# Fitting a minibinder to a PadR family regulator

A tryptophan, with its broad indole ring, is the most distinctive residue at this site on a PadR family transcription regulator from Halobacterium. Around it lie valines, leucines and a scattering of charged side chains. Our binder is a helical miniprotein of 94 residues.

Target sequence: MSGETQSYPELPVSPRAVLPAFQMLSAPQRDTFVAVLQLVDDGTPPSGMRVVSRVERLGQPSSQQTIYRALSELQEYGYLRQFDGEGRAQQYVPTRNGVAAFWSAREMEARAVLS

Starting binder: MEEVDELLEIARDAIDEIYDLEESKNVNRKELLLKAKFNKQRFRFLVRWAKLLQEKEESDDDDDDEDDDEEYEELIEEMEEYEEEMEEVIERIQ

The predicted pose of the binder on its target:
Amino acid sequence: MSGETQSYPELPVSPRAVLPAFQMLSAPQRDTFVAVLQLVDDGTPPSGMRVVSRVERLGQPSSQQTIYRALSELQEYGYLRQFDGEGRAQQYVPTRNGVAAFWSAREMEARAVLS
Amino acid sequence: MEEVDELLEIARDAIDEIYDLEESKNVNRKELLLKAKFNKQRFRFLVRWAKLLQEKEESDDDDDDEDDDEEYEELIEEMEEYEEEMEEVIERIQ
Repeated sequence: MSGETQSYPELPVSPRAVLPAFQMLSAPQRDTFVAVLQLVDDGTPPSGMRVVSRVERLGQPSSQQTIYRALSELQEYGYLRQFDGEGRAQQYVPTRNGVAAFWSAREMEARAVLS
Repeated sequence: MEEVDELLEIARDAIDEIYDLEESKNVNRKELLLKAKFNKQRFRFLVRWAKLLQEKEESDDDDDDEDDDEEYEELIEEMEEYEEEMEEVIERIQ
């Protein structure tokens, strides 16, 4: 396409991250995000290898490559931020929007069970 | 931070809902227990998450912005109190 610029629709100026709903994530993406949340809840630094180990403990048959891809995709969606960890390890921290999306989905499921 | 204030508002609304439910004449004990346990997990998580963010942001910045630190500290203190309150509600039900 040419370099023509369209410069006018009224778009929100302040960014509101528009995440896919948690339920729309793939199973590996959901399992990976839950593993990150469990590490945070335990007080354990959420490094990539610790996430891999946690997903395996959950009994999910996801390869290390699949889990690292999910981590990258969750960052692209705005569910995770990456920080430099100590040494060579990176840490994956849930964003406020990702936390909100997760707990909203969990609340929905809890209400459905009660009805 | 706007995002932290929103989390506080959500937490305060949840606490109010639980106490209103507990005080109603037609208390549904299963619903009350489920919501108290759900929110205990949420509040505990928010404490840990806020502490992690506080640690990461302090490490990356040579400048100490005390206003940001106070906001995380307020979230942490309030969520710690709410987690304890949920434990008390759970104990009253069981």

All structures and binding effects here are predicted by computation, not measured. At the outset, the binder's second helix runs across the target from Leu114, past Trp103 and Val40, to Phe83, while its first helix reaches the target's Arg96 and Arg111. Each round mutates the baseline, meaning the best binder so far.

## 1. R42L

What happens when Arg42, in the binder's second helix, becomes leucine?

Result: a predicted loss. Leucine rests against the target's Trp103 just as arginine does, but the binder settles differently. Its Glu3 and Leu7 leave the target's Arg96, and Glu9 and Ile10 take their place. A shorter, uncharged side chain may be less able to hold the original arrangement.

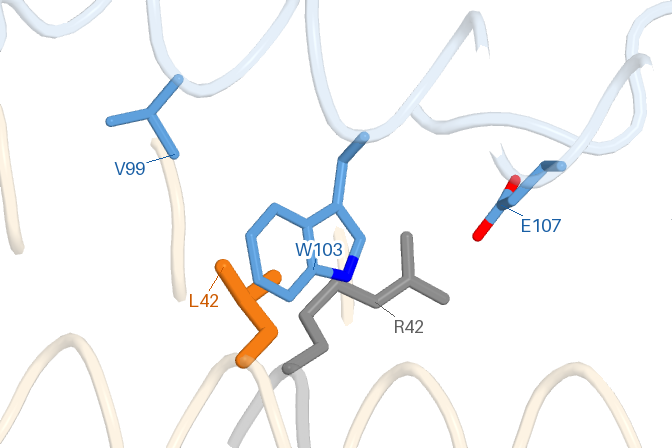
R42L beside the target's Val99, Trp103 and Glu107, with the old side chain gray, the new one orange and target residues blue. In every panel, a dashed line is a polar contact in that particular model; the text follows the consensus of the predictions, so the two can differ.

## 2. L46I

Does it matter if the second helix carries isoleucine in place of Leu46?

Result: predicted binding is essentially unchanged, and the baseline stays. Both isomers only graze the target's Val99, so moving the branch of the side chain probably disturbs little.

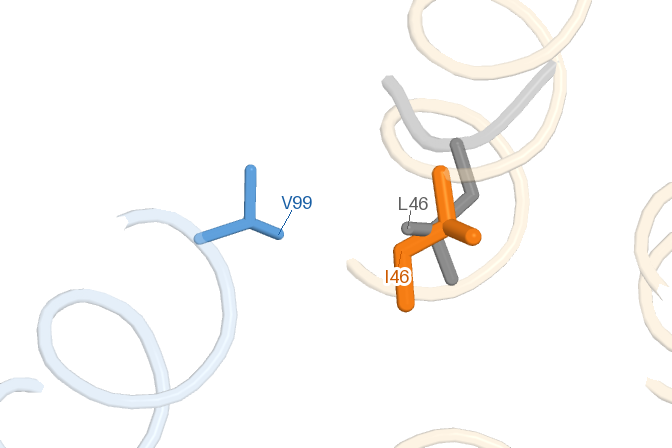
L46I near the target's Val99.

## 3. R48N + K56Q

How does the binder fare with neutral amides replacing Arg48 and Lys56 in its second helix?

Result: neither a predicted gain nor a loss, so the pair is not kept. Asn48 retains the hydrogen bond to the backbone of the target's Asp41 and adds one to its side chain, but no longer reaches Val40. Gln56 still bonds to the target's Gln91 while leaving Phe83. The binder also repositions, and the changes may simply offset one another.

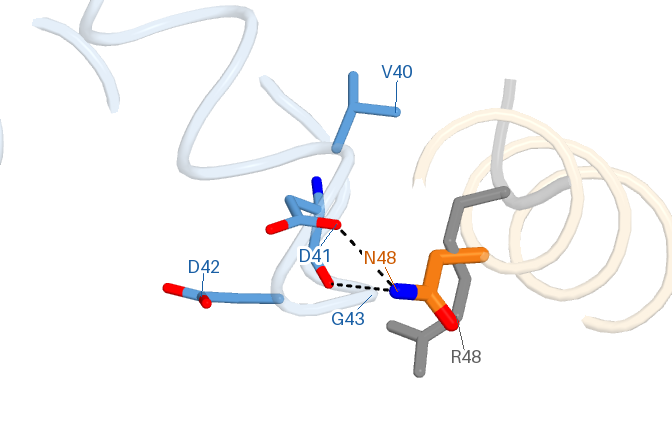
R48N with the target's Val40, Asp41, Asp42 and Gly43.

## 4. R48K + K56I

What if the same positions take lysine and isoleucine?

Result: this is a predicted gain, and both mutations enter the baseline. Lys48 does what arginine did, lying against the target's Val40 and Asp41 and bonding to the Asp41 backbone. Ile56 gives up the hydrogen bond to the target's Gln91 but meets both Phe83 and Val93. A hydrophobic side chain plausibly suits that nonpolar patch, though neither mutation is tested alone.

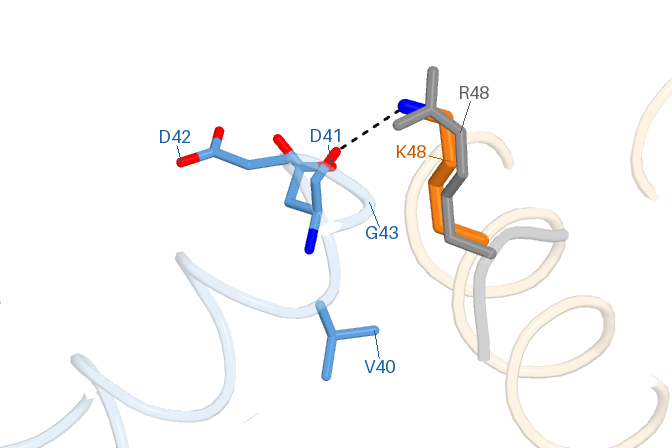
R48K with the target's Val40, Asp41, Asp42 and Gly43.

## 5. F45L

What follows from exchanging Phe45, midway along the second helix, for leucine?

Result: the predicted loss is large. Phenylalanine spans the target's Leu37, Val40, Val99 and Trp103, whereas leucine falls short of Val99. Being hydrophobic is apparently not enough here, and the size and flat shape of the ring probably matter for filling this hollow.

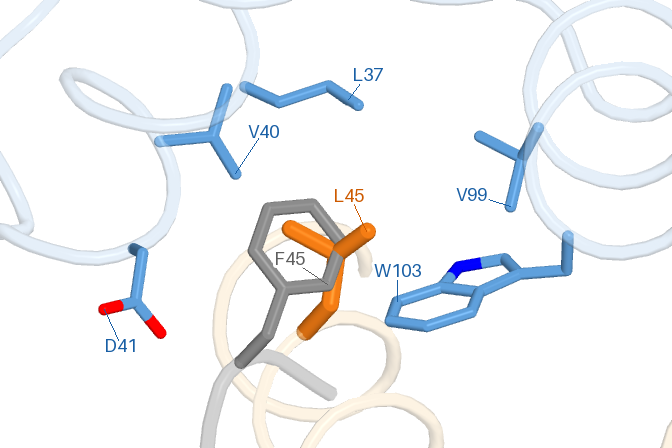
F45L among the target's Leu37, Val40, Asp41, Val99 and Trp103.

## 6. K48I

How does isoleucine compare with the binder's new Lys48?

Result: it brings a predicted loss. Isoleucine still touches the target's Val40 and Asp41, but its side chain cannot donate a hydrogen bond to the Asp41 backbone. Arginine, asparagine and lysine all can, which suggests that a donor is useful here.

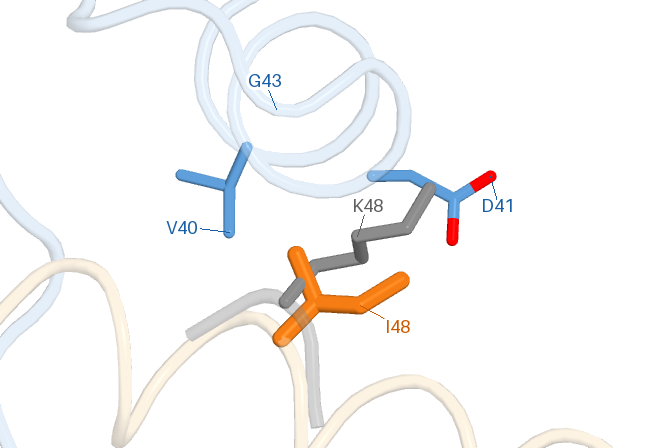
K48I beside the target's Val40, Asp41 and Gly43.

## 7. I10L

Moving to the first helix, what does leucine do in place of Ile10?

Result: a large loss is predicted. Ile10 has no consistent contact with the target in this baseline, and leucine merely brushes Trp103. Elsewhere, the binder's Glu17 loses its salt bridge to the target's Arg111, and the binder's Phe38 comes away from Trp103. The effect may be indirect, arising from how the binder's helices fit together.

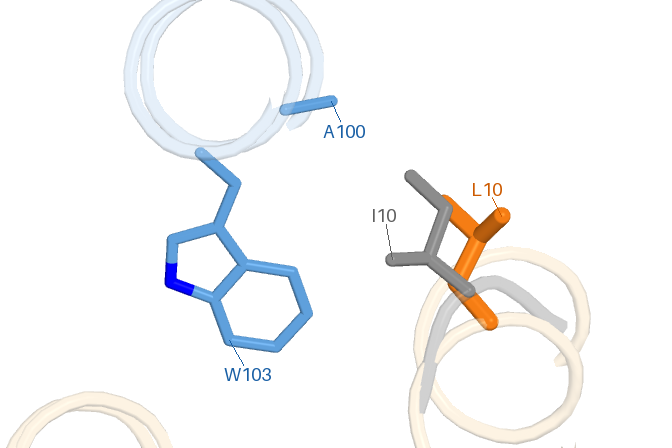
I10L near the target's Ala100 and Trp103.

## 8. K30W + K48D

What comes of changing two second-helix lysines, one to tryptophan and one to aspartate?

Result: together they give a large predicted loss. Trp30, like the lysine before it, only skims the target's Leu114. Asp48 loses the backbone hydrogen bond and the contact with the target's Val40, and it sets a negative charge beside the target's Asp41. Repulsion is a likely contributor, although the tryptophan cannot be excluded.

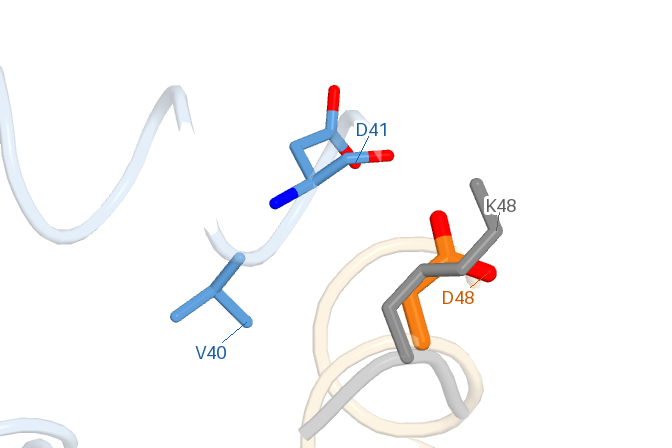
K48D next to the target's Val40 and Asp41.

## 9. R42E + L53Y

How does the second helix respond to glutamate at 42 and tyrosine at 53?

Result: again the prediction is a large loss. In this baseline, Arg42 forms a salt bridge with the target's Glu107, which glutamate cannot do. Tyr53 reaches farther than leucine, lying against the target's Val93 and hydrogen bonding to Arg81. Yet the binder moves, and its Phe45 parts from the target's Trp103. New contacts at one spot do not guarantee a better interface overall.

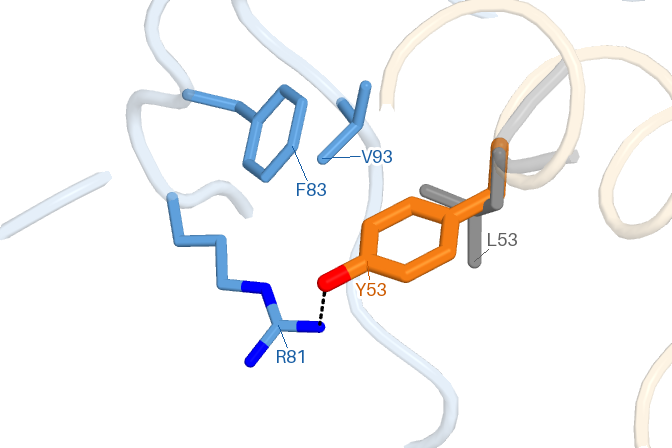
L53Y with the target's Arg81, Phe83 and Val93, the old binder overlaid on the new pose.

## 10. F38D + L52F

What if the second helix loses a ring at 38 and acquires one at 52?

Result: the exchange is a predicted loss. Phe38 covers the target's Trp103, Arg106 and Glu107, while aspartate offers only a salt bridge to Arg106. Phe52 keeps leucine's contacts with the target's Pro46 and Val93 and adds Val40. The binder's Glu31 and Leu34 also leave the target's Leu114. Lost coverage around position 38 may outweigh the additions, but the mutations are not separated.

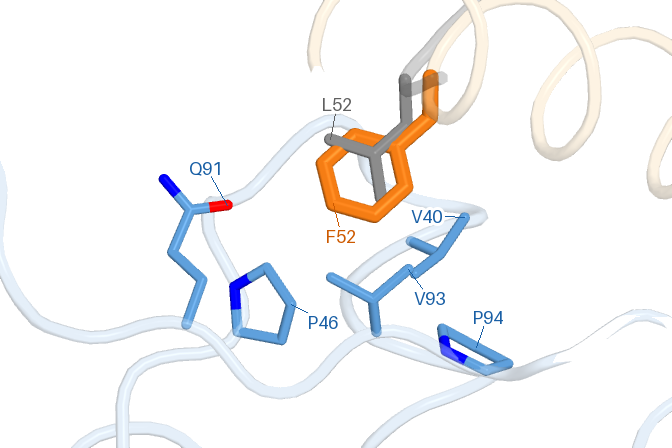
L52F among the target's Val40, Pro46, Gln91, Val93 and Pro94.

## 11. R42I + L53F

What about two hydrophobic residues, isoleucine and phenylalanine, at the binder's positions 42 and 53?

Result: predicted binding suffers a large loss. Ile42 touches the target's Trp103 but cannot pair with Glu107, and Phe53 sits more fully against the target's Val93 than leucine does. As the binder reorients, its Phe38, Phe45 and Lys48 lose the target's Glu107, Trp103 and Val40, respectively. This resembles round 9, with the same doubt over each mutation's share.

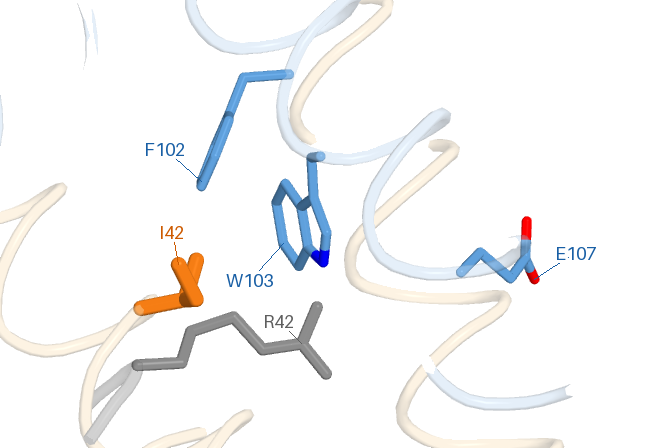
R42I beside the target's Phe102, Trp103 and Glu107.

## 12. R44L

What is the effect of leucine in place of the second helix's Arg44?

Result: a loss, by prediction. Arg44 forms a salt bridge with the target's Asp41 in the starting design, though it makes only glancing contact in this baseline. Leucine makes no lasting contact at all. Positive charge near that aspartate may help even without a close pairing.

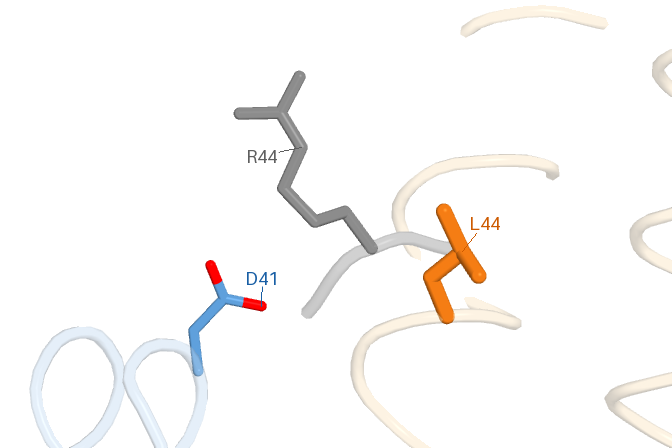
R44L near the target's Asp41.

## 13. F38E + K48R

How do glutamate at 38 and a return to arginine at 48 affect the binder?

Result: the pair produces a predicted loss. Arg48 reproduces lysine's contacts with the target's Val40 and Asp41. Glu38, however, gives up the ring's hold on the target's Trp103, Arg106 and Glu107 and finds no replacement. Suspicion falls mainly on position 38, as in round 10, although neither round isolates it.

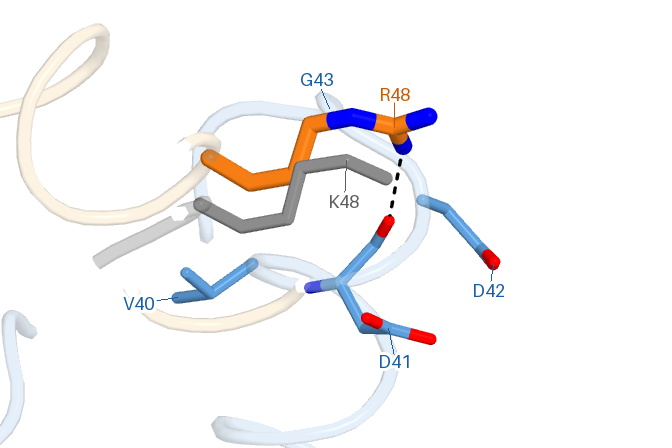
K48R with the target's Val40, Asp41, Asp42 and Gly43.

## 14. K30M + F45I

What do methionine at 30 and isoleucine at 45 do for the second helix?

Result: they lead to a predicted loss. Met30 drops lysine's faint contact with the target's Leu114. In a shifted complex, Ile45 touches the target's Asp41 and Trp103 but misses Leu37, Val40 and Val99. This fits a preference for the ring, though the contacts do not explain why the loss is smaller than with F45L.

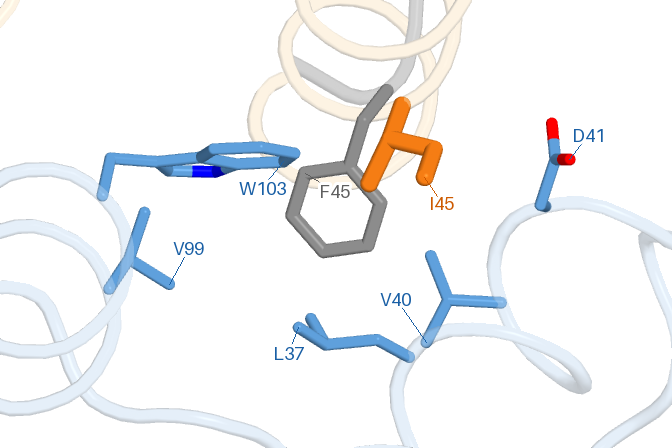
F45I among the target's Leu37, Val40, Asp41, Val99 and Trp103.

## 15. R42E

What does glutamate at the binder's position 42 do by itself?

Result: alone, it causes a large predicted loss. Contact with the target's Trp103 survives, but the salt bridge to Glu107 goes. The binder slides, pulling its Phe45 from the target's Trp103 and its Glu17 from Arg111. Charge reversal could therefore account for round 9 without the tyrosine. Since leucine also loses in round 1, where there is no bridge to break, arginine's length may count along with its charge.

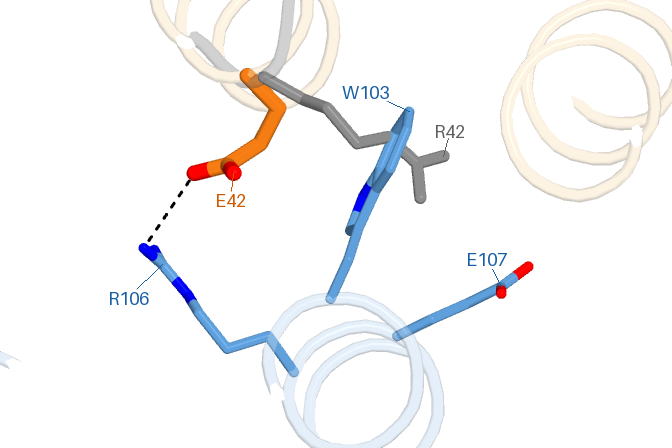
R42E beside the target's Trp103, Arg106 and Glu107.

## 16. L7M

Does methionine in place of the first helix's Leu7 make a difference?

Result: the prediction stays about level, and leucine remains. Methionine keeps the contact with the target's Arg96 and extends to Val99 and Ala100. Touching more residues brings no evident benefit, perhaps because ordering a flexible side chain has its own cost.

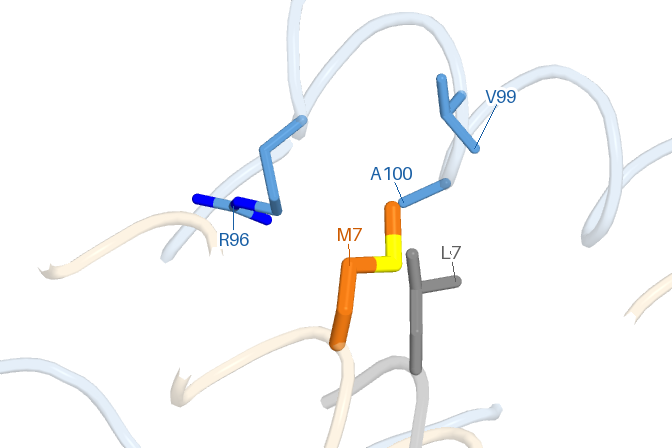
L7M with the target's Arg96, Val99 and Ala100.

## 17. D13F

What happens when Asp13, in the first helix, becomes phenylalanine?

Result: a predicted gain, so Phe13 joins the baseline. Neither side chain makes a stable contact with the target. The binder adjusts its position, bringing its Trp49 against the target's Val40 and taking its Glu31 off Leu114. The benefit may come from that adjustment, but direct contacts do not explain it.

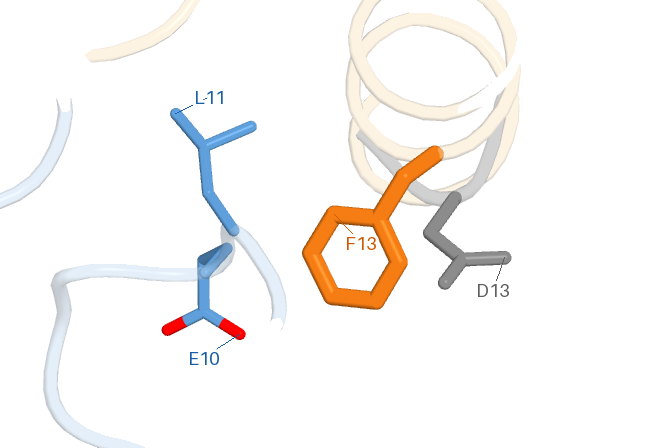
D13F near the target's Glu10 and Leu11, the old binder overlaid on the new pose.

## 18. E57Y

How does tyrosine do in place of Glu57, far along the second helix?

Result: this mutation carries a large predicted loss. Glutamate has no regular partner on the target, whereas tyrosine lies against Phe83. The binder moves, and its Glu31 regains the target's Leu114. These added contacts do not explain the loss, though reaching Phe83 may draw the binder into a less favorable position.

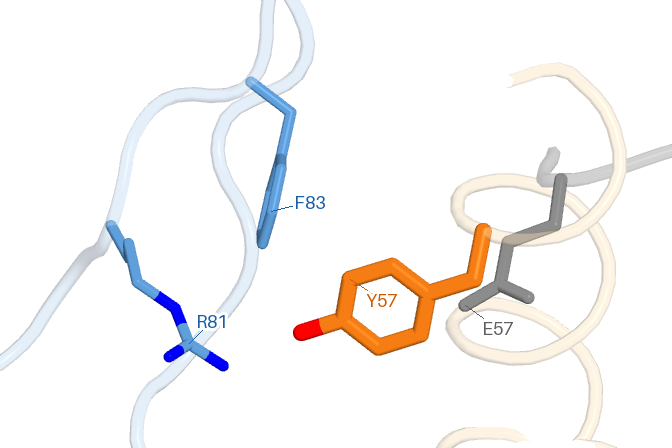
E57Y beside the target's Arg81 and Phe83.

## 19. A14H

What does histidine do in place of the first helix's Ala14?

Result: the prediction is a gain, and His14 is kept. Alanine does not engage the target, while histidine lightly touches Trp103. Its ring may help cover the edge of the indole, but so faint a contact is at most a partial explanation.

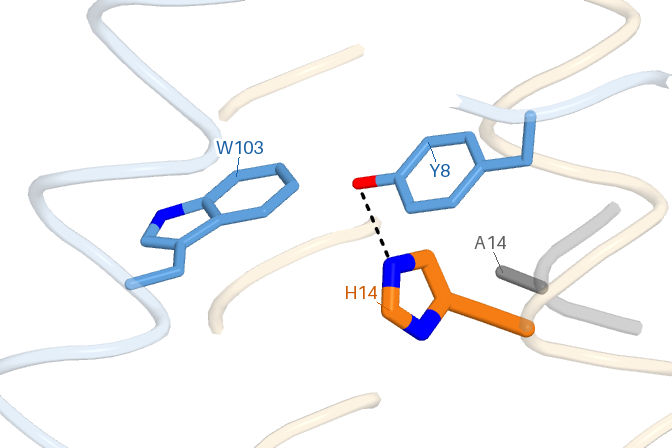
A14H near the target's Tyr8 and Trp103.

## What does this target want from a binder?

The best design combines D13F + A14H + R48K + K56I. It shows a large predicted gain over the start, and its interface is modelled with confidence.

Final binder: MEEVDELLEIARFHIDEIYDLEESKNVNRKELLLKAKFNKQRFRFLVKWAKLLQEIEESDDDDDDEDDDEEYEELIEEMEEYEEEMEEVIERIQ

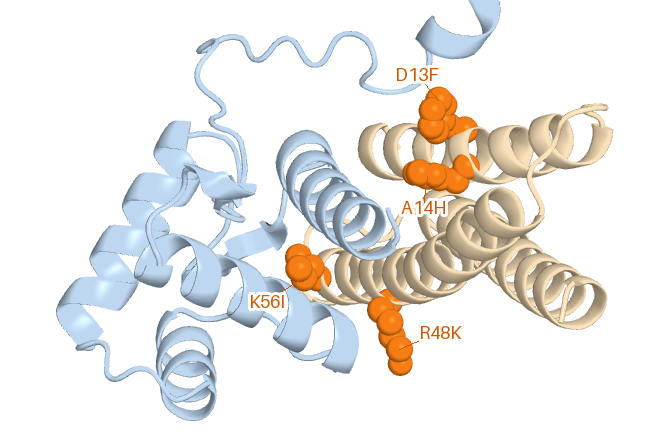
The final complex, with the target pale blue, the binder pale orange and the side chains that differ from the start as orange spheres.

The predictions favor a second helix with a large hydrophobic core. In the final model, the binder's Phe45 meets the target's Leu37, Val40 and Val99, with phenylalanine preferred to smaller aliphatic residues. The binder's Phe38 covers the target's Arg106, Glu107 and Ala110, and probably also needs its ring. Trp49, never varied, and Leu52 extend this surface over the target's Val40 and nearby prolines, while Ile56 meets the target's Phe83.

Around that core, the predictions favor arginine at the binder's position 42, against the target's Trp103 and paired with Glu107. Near the target's Asp41, they favor Arg44 and a hydrogen bond donor such as lysine at 48, although the final model shows Lys48 only resting against that aspartate. In the first helix, they prefer Ile10, which now meets the target's Arg96 and Trp103, along with Phe13 and His14, whose benefits are less well explained.

The changes to avoid, by these predictions, are an acid or an aliphatic residue at 42, a smaller side chain at 45, leucine at 10 or 44, isoleucine at 48 and tyrosine at 57. Acids at 38 and 48 are also suspect, though they are tested only alongside other mutations.